# Shaping a minibinder against Csm2

The target was Csm2, a small subunit of bacterial type III-A CRISPR interference complexes. The site was a mostly helical surface with a neighboring loop, combining nonpolar and charged side chains.

Target sequence: MRRMQESYGLPHHSRFTRSEEMTMGKQQNYHPRNNQNTQDVEVLFDPSKPKSELLDTIAEEQAKVLGKINSNQLRRFFSDIKNLYRRLESRSQGKDPEIRRKVYQNEIEPLFKMVRSKASYAMRKGGQGQAPREFCTFLQEAIKRVPPSNVEAFELFTLHFEAVVGFLYGKGKVSK

Starting binder, 78 residues: MSEEELEELRKKLKEIMERIAKELGRDSSHLDKYVKNMTPEEVEFYLDLARFLYRYFRGRKDKSPLNQFFDFILEYFE

Predicted complex (target, then binder):
Amino acid sequence: MRRMQESYGLPHHSRFTRSEEMTMGKQQNYHPRNNQNTQDVEVLFDPSKPKSELLDTIAEEQAKVLGKINSNQLRRFFSDIKNLYRRLESRSQGKDPEIRRKVYQNEIEPLFKMVRSKASYAMRKGGQGQAPREFCTFLQEAIKRVPPSNVEAFELFTLHFEAVVGFLYGKGKVSK
Amino acid sequence: MSEEELEELRKKLKEIMERIAKELGRDSSHLDKYVKNMTPEEVEFYLDLARFLYRYFRGRKDKSPLNQFFDFILEYFE
């Protein structure tokens, strides 16, 4: 049995002020092609933001703009990230912060970047088991925002990602 | 994972789901059935998630996030 320490901070939820929504306008000529690209979903993860916001309002807003996702696909990405965090803990627990940083840099960070590639591959069109573009774009960009060798930002990302997953369930966006 | 470890995780998941049910005013008398239908990987995942959801949403006026999660578990693992 493995479980994370009961050290999660309780979310500090102040007030939800407003939300934004995009609507489809009238098309021009070639219907599916406008100026869309891999960043059509707004990615809100920012490791410089307070942890309480990353776990609360920012995570909730992130989940709000994501589409539905299959529970098995979501669980796989969640497990990939949680296993990296668990490995960091196992390899560095009880050791000084410099050892923890080196474990992250040498052992975890390369695998973390591979999750980014995995998300890019999973959104490929035409494949059975294709993951939603919005989710995969979110994951790729959020991982990219973790600065090199910054184990603290990796930890913030891990907690933020768990919160986003929780909000996806809480908003009814996870399907069988 | 050993059978003892899995059963301990199932017990913990049942306990947190019972707390969620209490928060929602919902019946929890048959949760063993749903938890037993989970694979070991699902038990680990939903335990982590349920703990997060309970801690984040307990005491809040809007209960729909906890209700949606509870409904998902009942529907998916029926």
């Amino acid at each position: 049995m493995r479980r994370m320490q009961e050290s999660y901070g309780l979310p500090h939820h102040s007030r939800f002020t407003r939300s934004e929504e995009m609507t489809m306008g009238k098309q021009q000529n070639y219907h599916p092609r406008n100026n869309q690209n891999t960043q059509d979903v707004e990615v809100l993860f920012d490791p410089s933001k307070p942890k309480s916001e990353l776990l609360d309002t920012i995570a909730e807003e992130q989940a709000k703009v994501l589409g539905k996702i299959n529970s098995n696909q979501l669980r796989r990405f969640f497990s990939d990230i949680k296993n990296l965090y668990r490995r960091l803990e196992s390899r560095s627990q009880g050791k000084d912060p410099e050892i923890r940083r080196k474990v992250y840099q040498n052992e975890i960070e390369p695998l973390f970047k591979m999750v980014r590639s995995k998300a890019s591959y999973a959104m490929r069109k035409g494949g059975q088991g294709q993951a939603p573009r919005e989710f995969c774009t979110f994951l790729q960009e959020a991982i990219k925002r973790v600065p090199p060798s910054n184990v603290e930002a990796f930890e913030l990302f891990t907690l933020h990602f768990e919160a986003v997953v929780g909000f996806l369930y809480g908003k009814g966006k996870v399907s069988k | 994972m050993s059978e003892e470890e899995l059963e301990e995780l199932r017990k913990k998941l049942k306990e947190i789901m019972e707390r969620i049910a209490k928060e929602l005013g919902r019946d929890s008398s048959h949760l063993d059935k749903y938890v037993k239908n989970m694979t070991p990987e699902e038990v680990e995942f939903y335990l982590d998630l349920a703990r997060f959801l309970y801690r984040y949403f307990r005491g809040r006026k809007d209960k729909s996030p906890l209700n949606q999660f509870f409904d998902f578990i009942l529907e998916y693992f029926e």

The binder approached with its third and fourth helices, covering target residues Phe78, Val165, Gly166, Phe167 and Tyr169 and reaching out to Asp56, Arg75, Arg86 and Lys176. All structures here were computed models, and all binding outcomes were predictions drawn from them, not measurements. Each round made substitutions in the binder and compared the result with the template, the best design up to that point.

## The Gly166 patch and the Arg75 edge

In round 1, the Leu53Phe + Gln68Asp variant's predicted binding strength grew greatly. Binder Leu53 had rested on target Gly166, whereas the phenylalanine covered Ala163 and Phe167 as well. Glycine leaves a bare spot on a helix, and a flat ring plausibly filled it better. Binder position 68 stayed against target Gly170. The pose also shifted, giving binder Phe52, Phe57 and Phe72 new contacts, so neither substitution could take sole credit. This variant became the template.

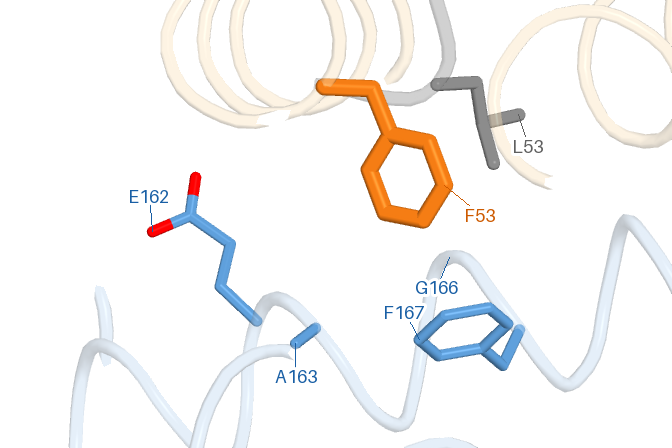
Leu53Phe beside target Glu162, Ala163, Gly166 and Phe167, with the old side chain gray, the new one orange and target residues blue. Dashes in these pictures mark polar contacts in a single prediction; the discussion ignores those that don't recur across predictions.

Round 2 examined Glu42Ala + Tyr76Glu, which sharply diminished predicted binding. Binder Glu42, in the third helix, had formed a salt bridge with target Arg75, which alanine only grazed. Binder Tyr76, in the fourth, had hydrogen-bonded to target Ser71 and the backbone of Lys176. Glutamate lost those bonds, although it stayed against Lys176 and paired with Arg75 itself. The hydrogen bond from binder Tyr46 to target Tyr169 also went, so the relocated salt bridge apparently could not make up for the losses. The template stayed.

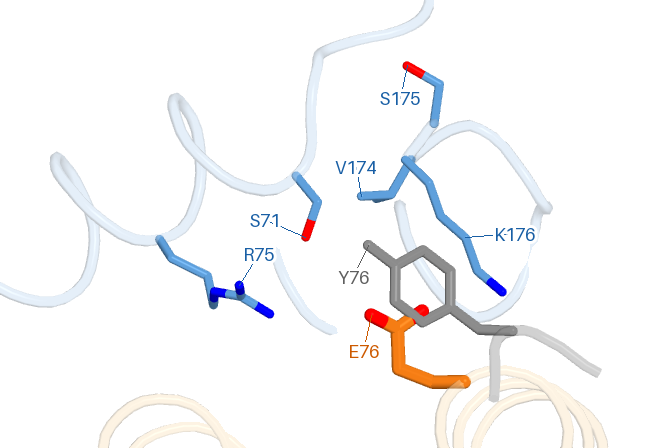
Tyr76Glu near target Ser71, Arg75, Val174, Ser175 and Lys176.

For Tyr46Trp + Phe52Val, in round 3, the computed verdict was strongly unfavorable, and the variant was dropped. Binder Tyr46 had both packed against and hydrogen-bonded to target Tyr169, while Phe52 had lain across target Leu55, Leu159, Glu162 and Ala163. Tryptophan lacks the hydroxyl and valine has far less reach, so either could have hurt, but no reliable pose emerged to show how.

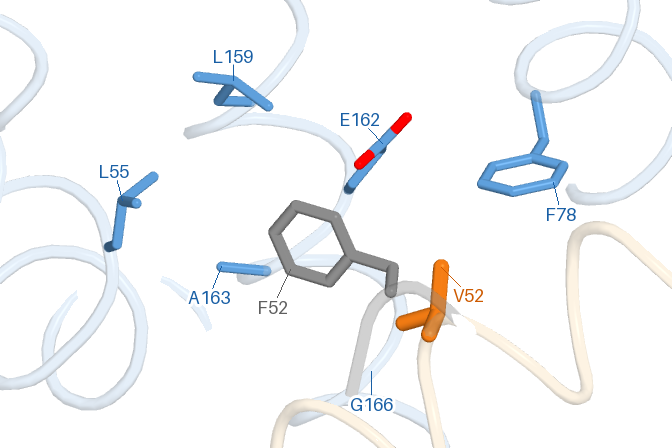
Phe52Val among target Leu55, Phe78, Leu159, Glu162, Ala163 and Gly166.

Following Phe52Trp + Asp71Asn + Ile73Val in round 4, the binder was predicted to bind more strongly. Binder Trp52 left target Leu55 and Leu159, kept Glu162 and Ala163, and extended over Gly166 and Phe167. As the pose shifted, binder Phe53 moved off Phe167 toward Tyr169 and Gly170, and binder Tyr56 gained a hydrogen bond to target Asp56. Binder position 71 had no lasting contact either way, and Val73 gave up the isoleucine's contact with Tyr169. The broad indole over small target residues seemed the likeliest contributor, although it was not tested alone. All three substitutions entered the template.

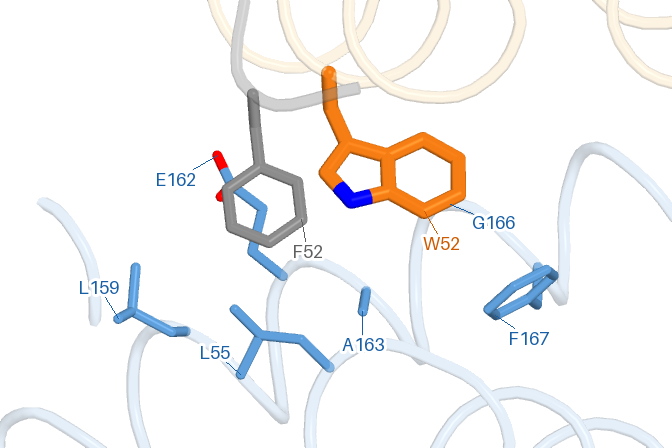
Phe52Trp with target Leu55, Leu159, Glu162, Ala163, Gly166 and Phe167.

## Around target Tyr169 and Asp56

In round 5, with Tyr46Leu + Phe72Ile, the predicted strength of binding shrank drastically. Both binder rings had packed on target Tyr169, with Tyr46 adding its hydrogen bond and Phe72 reaching target Val174. The variant could not be placed with confidence and was set aside. Since both replacements were hydrophobic, the result suggested that greasiness alone was not enough around this tyrosine.

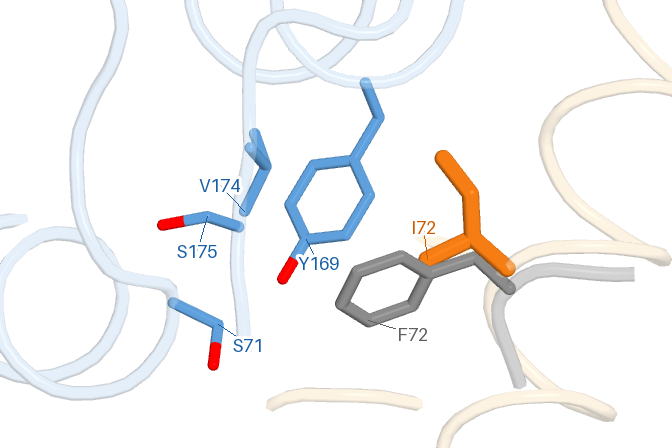
Phe72Ile, with the variant laid onto the earlier design's pose, near target Ser71, Tyr169, Val174 and Ser175.

Round 6 tested Glu42Asp + Phe72Asn, and modeled binding was severely diminished. In this template binder Glu42 lay against target Arg75, and aspartate kept its charge on a shorter arm. Asparagine put a small polar group where the binder's ring had met target Tyr169 and Val174. Losing that nonpolar cover was a plausible cause, but with no dependable pose the two effects could not be separated. Neither substitution was kept.

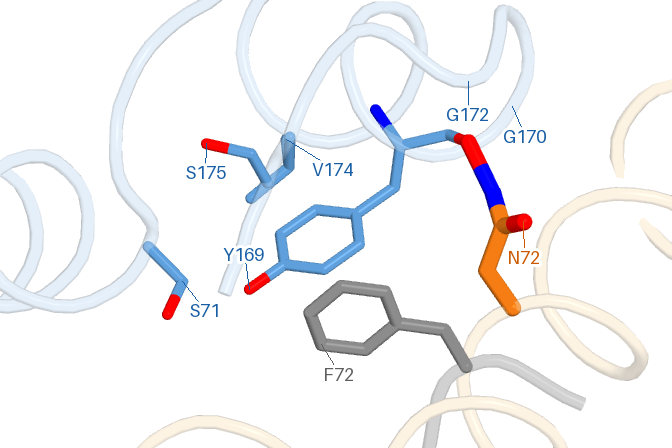
Phe72Asn beside target Ser71, Tyr169, Gly170, Gly172, Val174 and Ser175.

Turning to Tyr56Leu + Tyr76Glu in round 7, the predicted verdict was heavily unfavorable. Binder Tyr56 had done two jobs, hydrogen-bonding to target Asp56 and packing on both it and Phe167. Leucine retained only the Phe167 contact. Binder Glu76 lost the hydrogen bond that the tyrosine had been making to target Asn72 and merely brushed Ser71 and Lys176, while binder Asp48 came off target Lys82. Losing the link to Asp56 may have loosened that end of the interface. The template was unchanged.

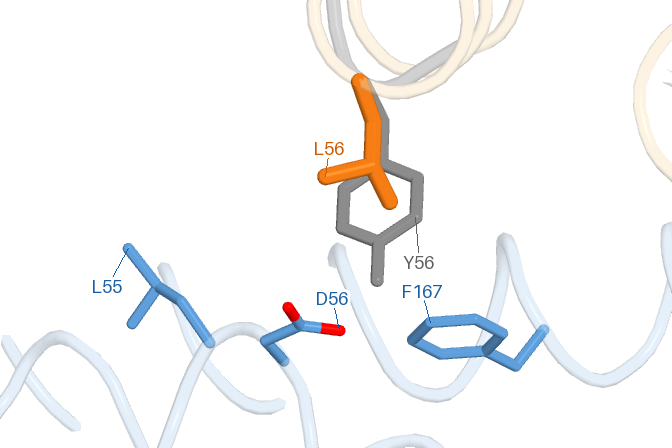
Tyr56Leu facing target Leu55, Asp56 and Phe167.

## The Phe78 flank and the binder's loops

After Glu44Val + Leu49Ile in round 8, the binder was expected to hold the target more strongly. Binder position 44 only skimmed target Arg86, whether as glutamate or valine. The visible change was a turn farther along the third helix, where Leu49 had contacted target Tyr169 and Ile49 instead met Phe78 and Val165. Branching close to the backbone probably suited that nonpolar spot, though a contribution from Val44 could not be excluded. The pair was carried into the template.

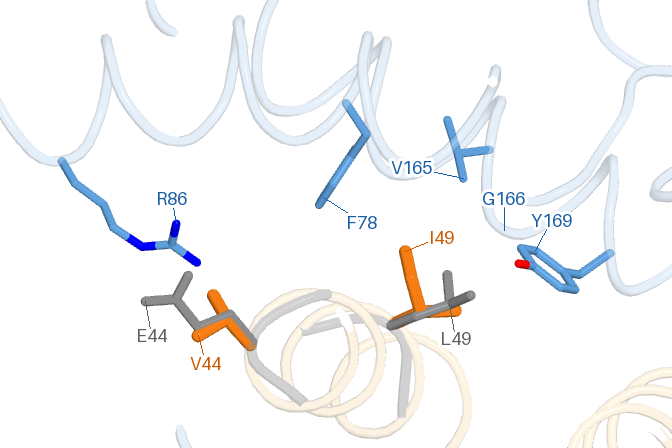
Leu49Ile and Glu44Val with target Phe78, Arg86, Val165, Gly166 and Tyr169.

In round 9, the Asp27Ser + Gly59Lys variant's computed binding strength persisted at about the same level. Both positions sat in binder loops and made no sustained contact with the target before or after. A salt bridge appeared between binder Arg60 and target Asp56, but brought no evident advantage, and the template was retained.

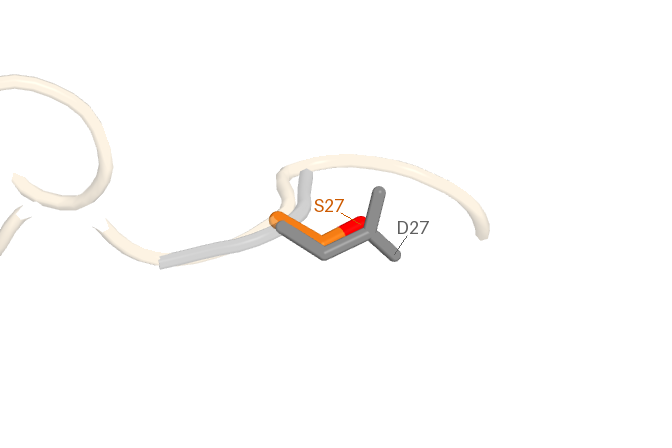
Asp27Ser, with no target residue close enough to be drawn.

## From target Ser71 to Gly170

Round 10 examined Glu42Tyr + Phe72Met + Tyr76Arg, which greatly reduced predicted binding. In a shifted pose, binder Tyr42 stayed on target Arg75 and added hydrogen bonds to Ser71 and Asn72. Binder Arg76 kept the bond to Asn72 but lost the packing on Lys176. Binder Phe72 had spanned target Ser71, Tyr169, Val174 and Lys176, whereas methionine touched only Tyr169, and binder Phe45 slipped off target Val165. The new hydrogen bonds apparently did not repay the lost packing, and the variant was discarded.

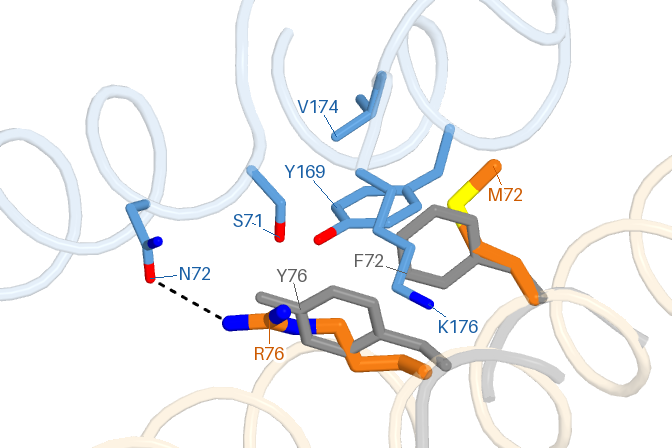
Phe72Met and Tyr76Arg, with the old binder laid onto the new pose, near target Ser71, Asn72, Tyr169, Val174 and Lys176.

For Phe45Leu + Asp48Ile + Arg58Met, round 11, the modeled verdict was strongly unfavorable, leaving the template as it was. Binder Phe45 had sat among target Arg75, Phe78, Val165 and Tyr169. Binder Asp48 had packed on target Phe78 and Lys82 and formed a salt bridge with Arg86, while binder Arg58 lay in a loop without stable target contact. No trustworthy pose was found. Removing a central ring and an acid facing basic residues offered two reasonable explanations, neither isolated.

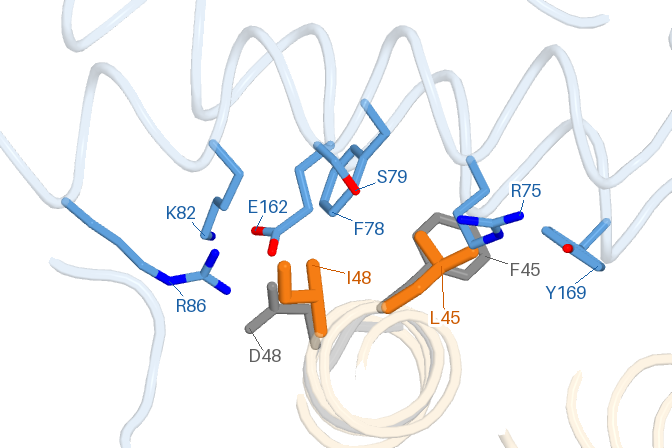
Phe45Leu and Asp48Ile, with the variant laid onto the earlier design's pose, near target Arg75, Phe78, Ser79, Lys82, Arg86, Glu162 and Tyr169.

Following Phe53Trp + Tyr76Pro in round 12, the binder was predicted to bind far more weakly, and the pair was rejected. Binder Phe53 had fitted against target Gly166, Tyr169 and Gly170, where an indole may have been too large beside Trp52. Proline removed the side chain that met target Asn72 and Lys176, and could have distorted the end of the binder's fourth helix. The pose was too uncertain to distinguish these possibilities.

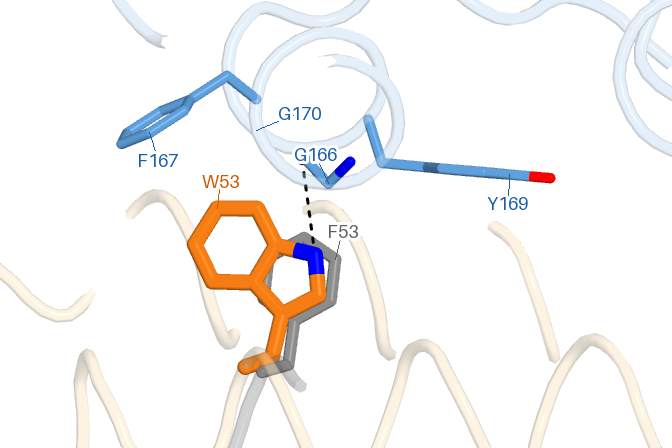
Phe53Trp beside target Gly166, Phe167, Tyr169 and Gly170.

## The Lys176 rim and the binder's outer positions

In round 13, with Phe70Lys + Glu75Thr, computed binding strength fell steeply. Binder Glu75 had formed a salt bridge with target Lys176, and neutral threonine could only rest against it. Binder position 70 never held a target contact, but replacing a phenylalanine with a charge might have disturbed the binder's own packing. Binder Asp48 also lost target Lys82, and Tyr76 its bond to target Asn72. The template stood.

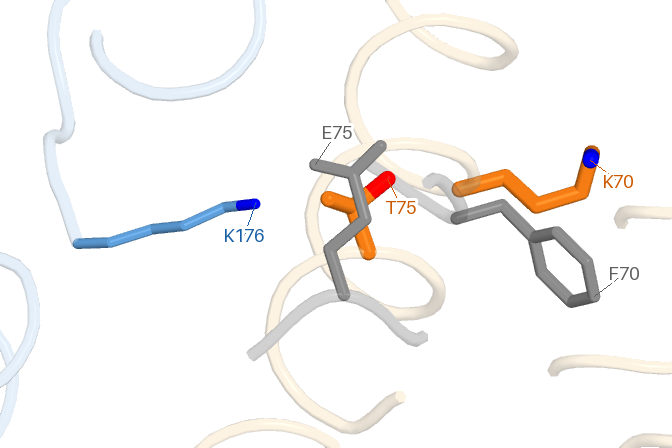
Glu75Thr and Phe70Lys, with target Lys176.

Round 14 tested Asp32Glu + Tyr76Glu, and predicted binding was diminished. Binder position 32, in the second helix, had no regular contact with the target in either form. Binder Glu76 still lay against target Lys176 but no longer hydrogen-bonded to Asn72. That was the only visible loss, though it did not establish the cause. The variant was not adopted.

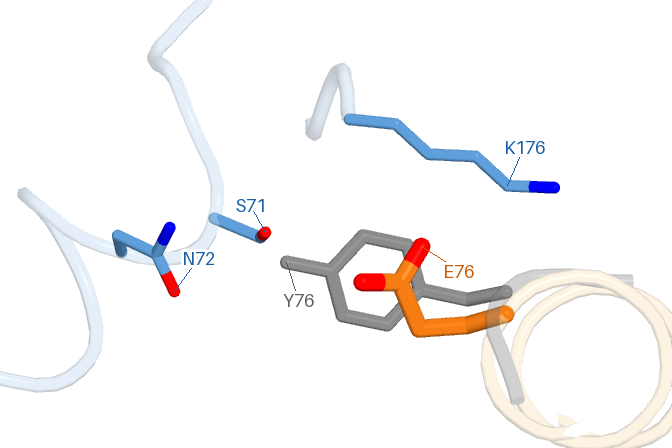
Tyr76Glu near target Ser71, Asn72 and Lys176.

Looking at Arg19Lys + Tyr76Glu in round 15, the predicted verdict was about neutral, so the template remained. Binder position 19, in the first helix, stayed clear of the interface. Glu76 again kept target Lys176 and lost Asn72, and binder Asp48 lost target Lys82. Those two lost contacts therefore appeared dispensable here. This pointed toward the accompanying substitutions at positions 42 and 56 in rounds 2 and 7, while the contacts left the difference from round 14 unexplained.

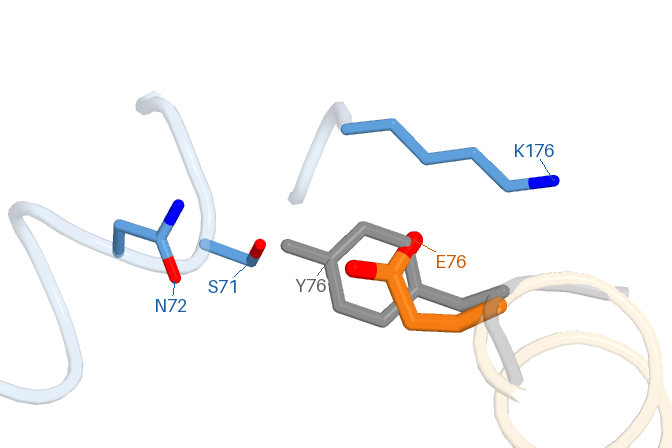
Tyr76Glu alongside target Ser71, Asn72 and Lys176.

After Arg51Glu + Arg55Lys in round 16, the binder was expected to bind more weakly, and the pair was not kept. Neither third-helix position engaged the target consistently, yet binder Phe72 lost target Lys176 and Tyr76 lost its bond to target Asn72. The charge reversal might have acted indirectly, but the contacts gave no clear mechanism.

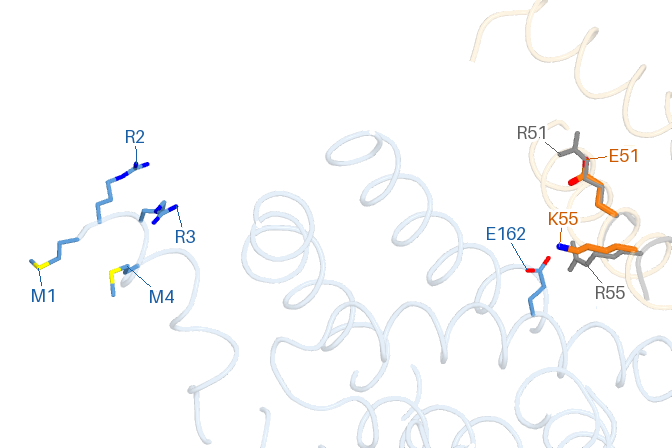
Arg55Lys and Arg51Glu with target Met1, Arg2, Arg3, Met4 and Glu162.

## What the Csm2 surface asked of a binder

The best design was the round 8 template, carrying Glu44Val + Leu49Ile + Phe52Trp + Leu53Phe + Gln68Asp + Asp71Asn + Ile73Val. Its interface was modeled with confidence, and its predicted binding was far better than at the start.

Final binder: MSEEELEELRKKLKEIMERIAKELGRDSSHLDKYVKNMTPEEVVFYLDIARWFYRYFRGRKDKSPLNDFFNFVLEYFE

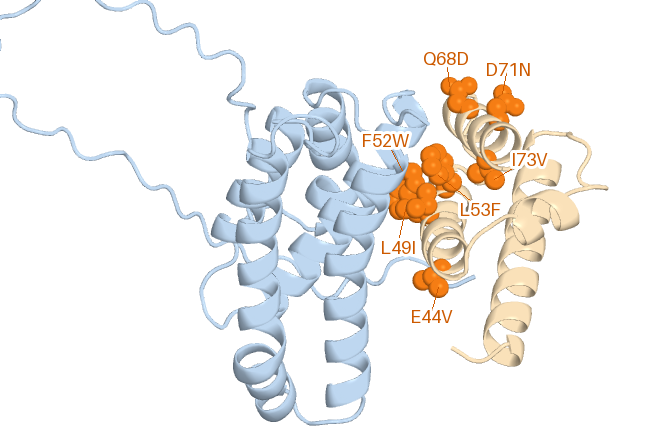
The whole final complex, with the target pale blue, the binder pale orange and side chains that differ from the start as orange spheres.

The predictions favored broad rings over the target's small helix residues: binder Trp52 on Ala163 and Gly166, and Phe53 on Gly166 and Gly170. They also favored an aromatic cluster of binder Phe45, Tyr46, Phe69 and Phe72 around target Tyr169, with Ile49 against target Phe78 and Val165. At the edges, the preferred design placed binder Tyr56 on target Asp56, and acids at binder positions 42, 48 and 75 opposite target Arg75, Arg86 and Lys176, respectively. Binder position 76 tolerated glutamate in one pairing, and changes at loop positions 27 and 59 made little difference.

Because substitutions came in groups, these preferences were inferences. The predictions argued against replacing the binder's rings at 45, 46, 52, 56 or 72 with nonaromatic side chains, removing its edge acids, or combining a larger ring at 53 with proline at 76. Extra polar contacts did not improve predicted binding when they came at the expense of the central packing.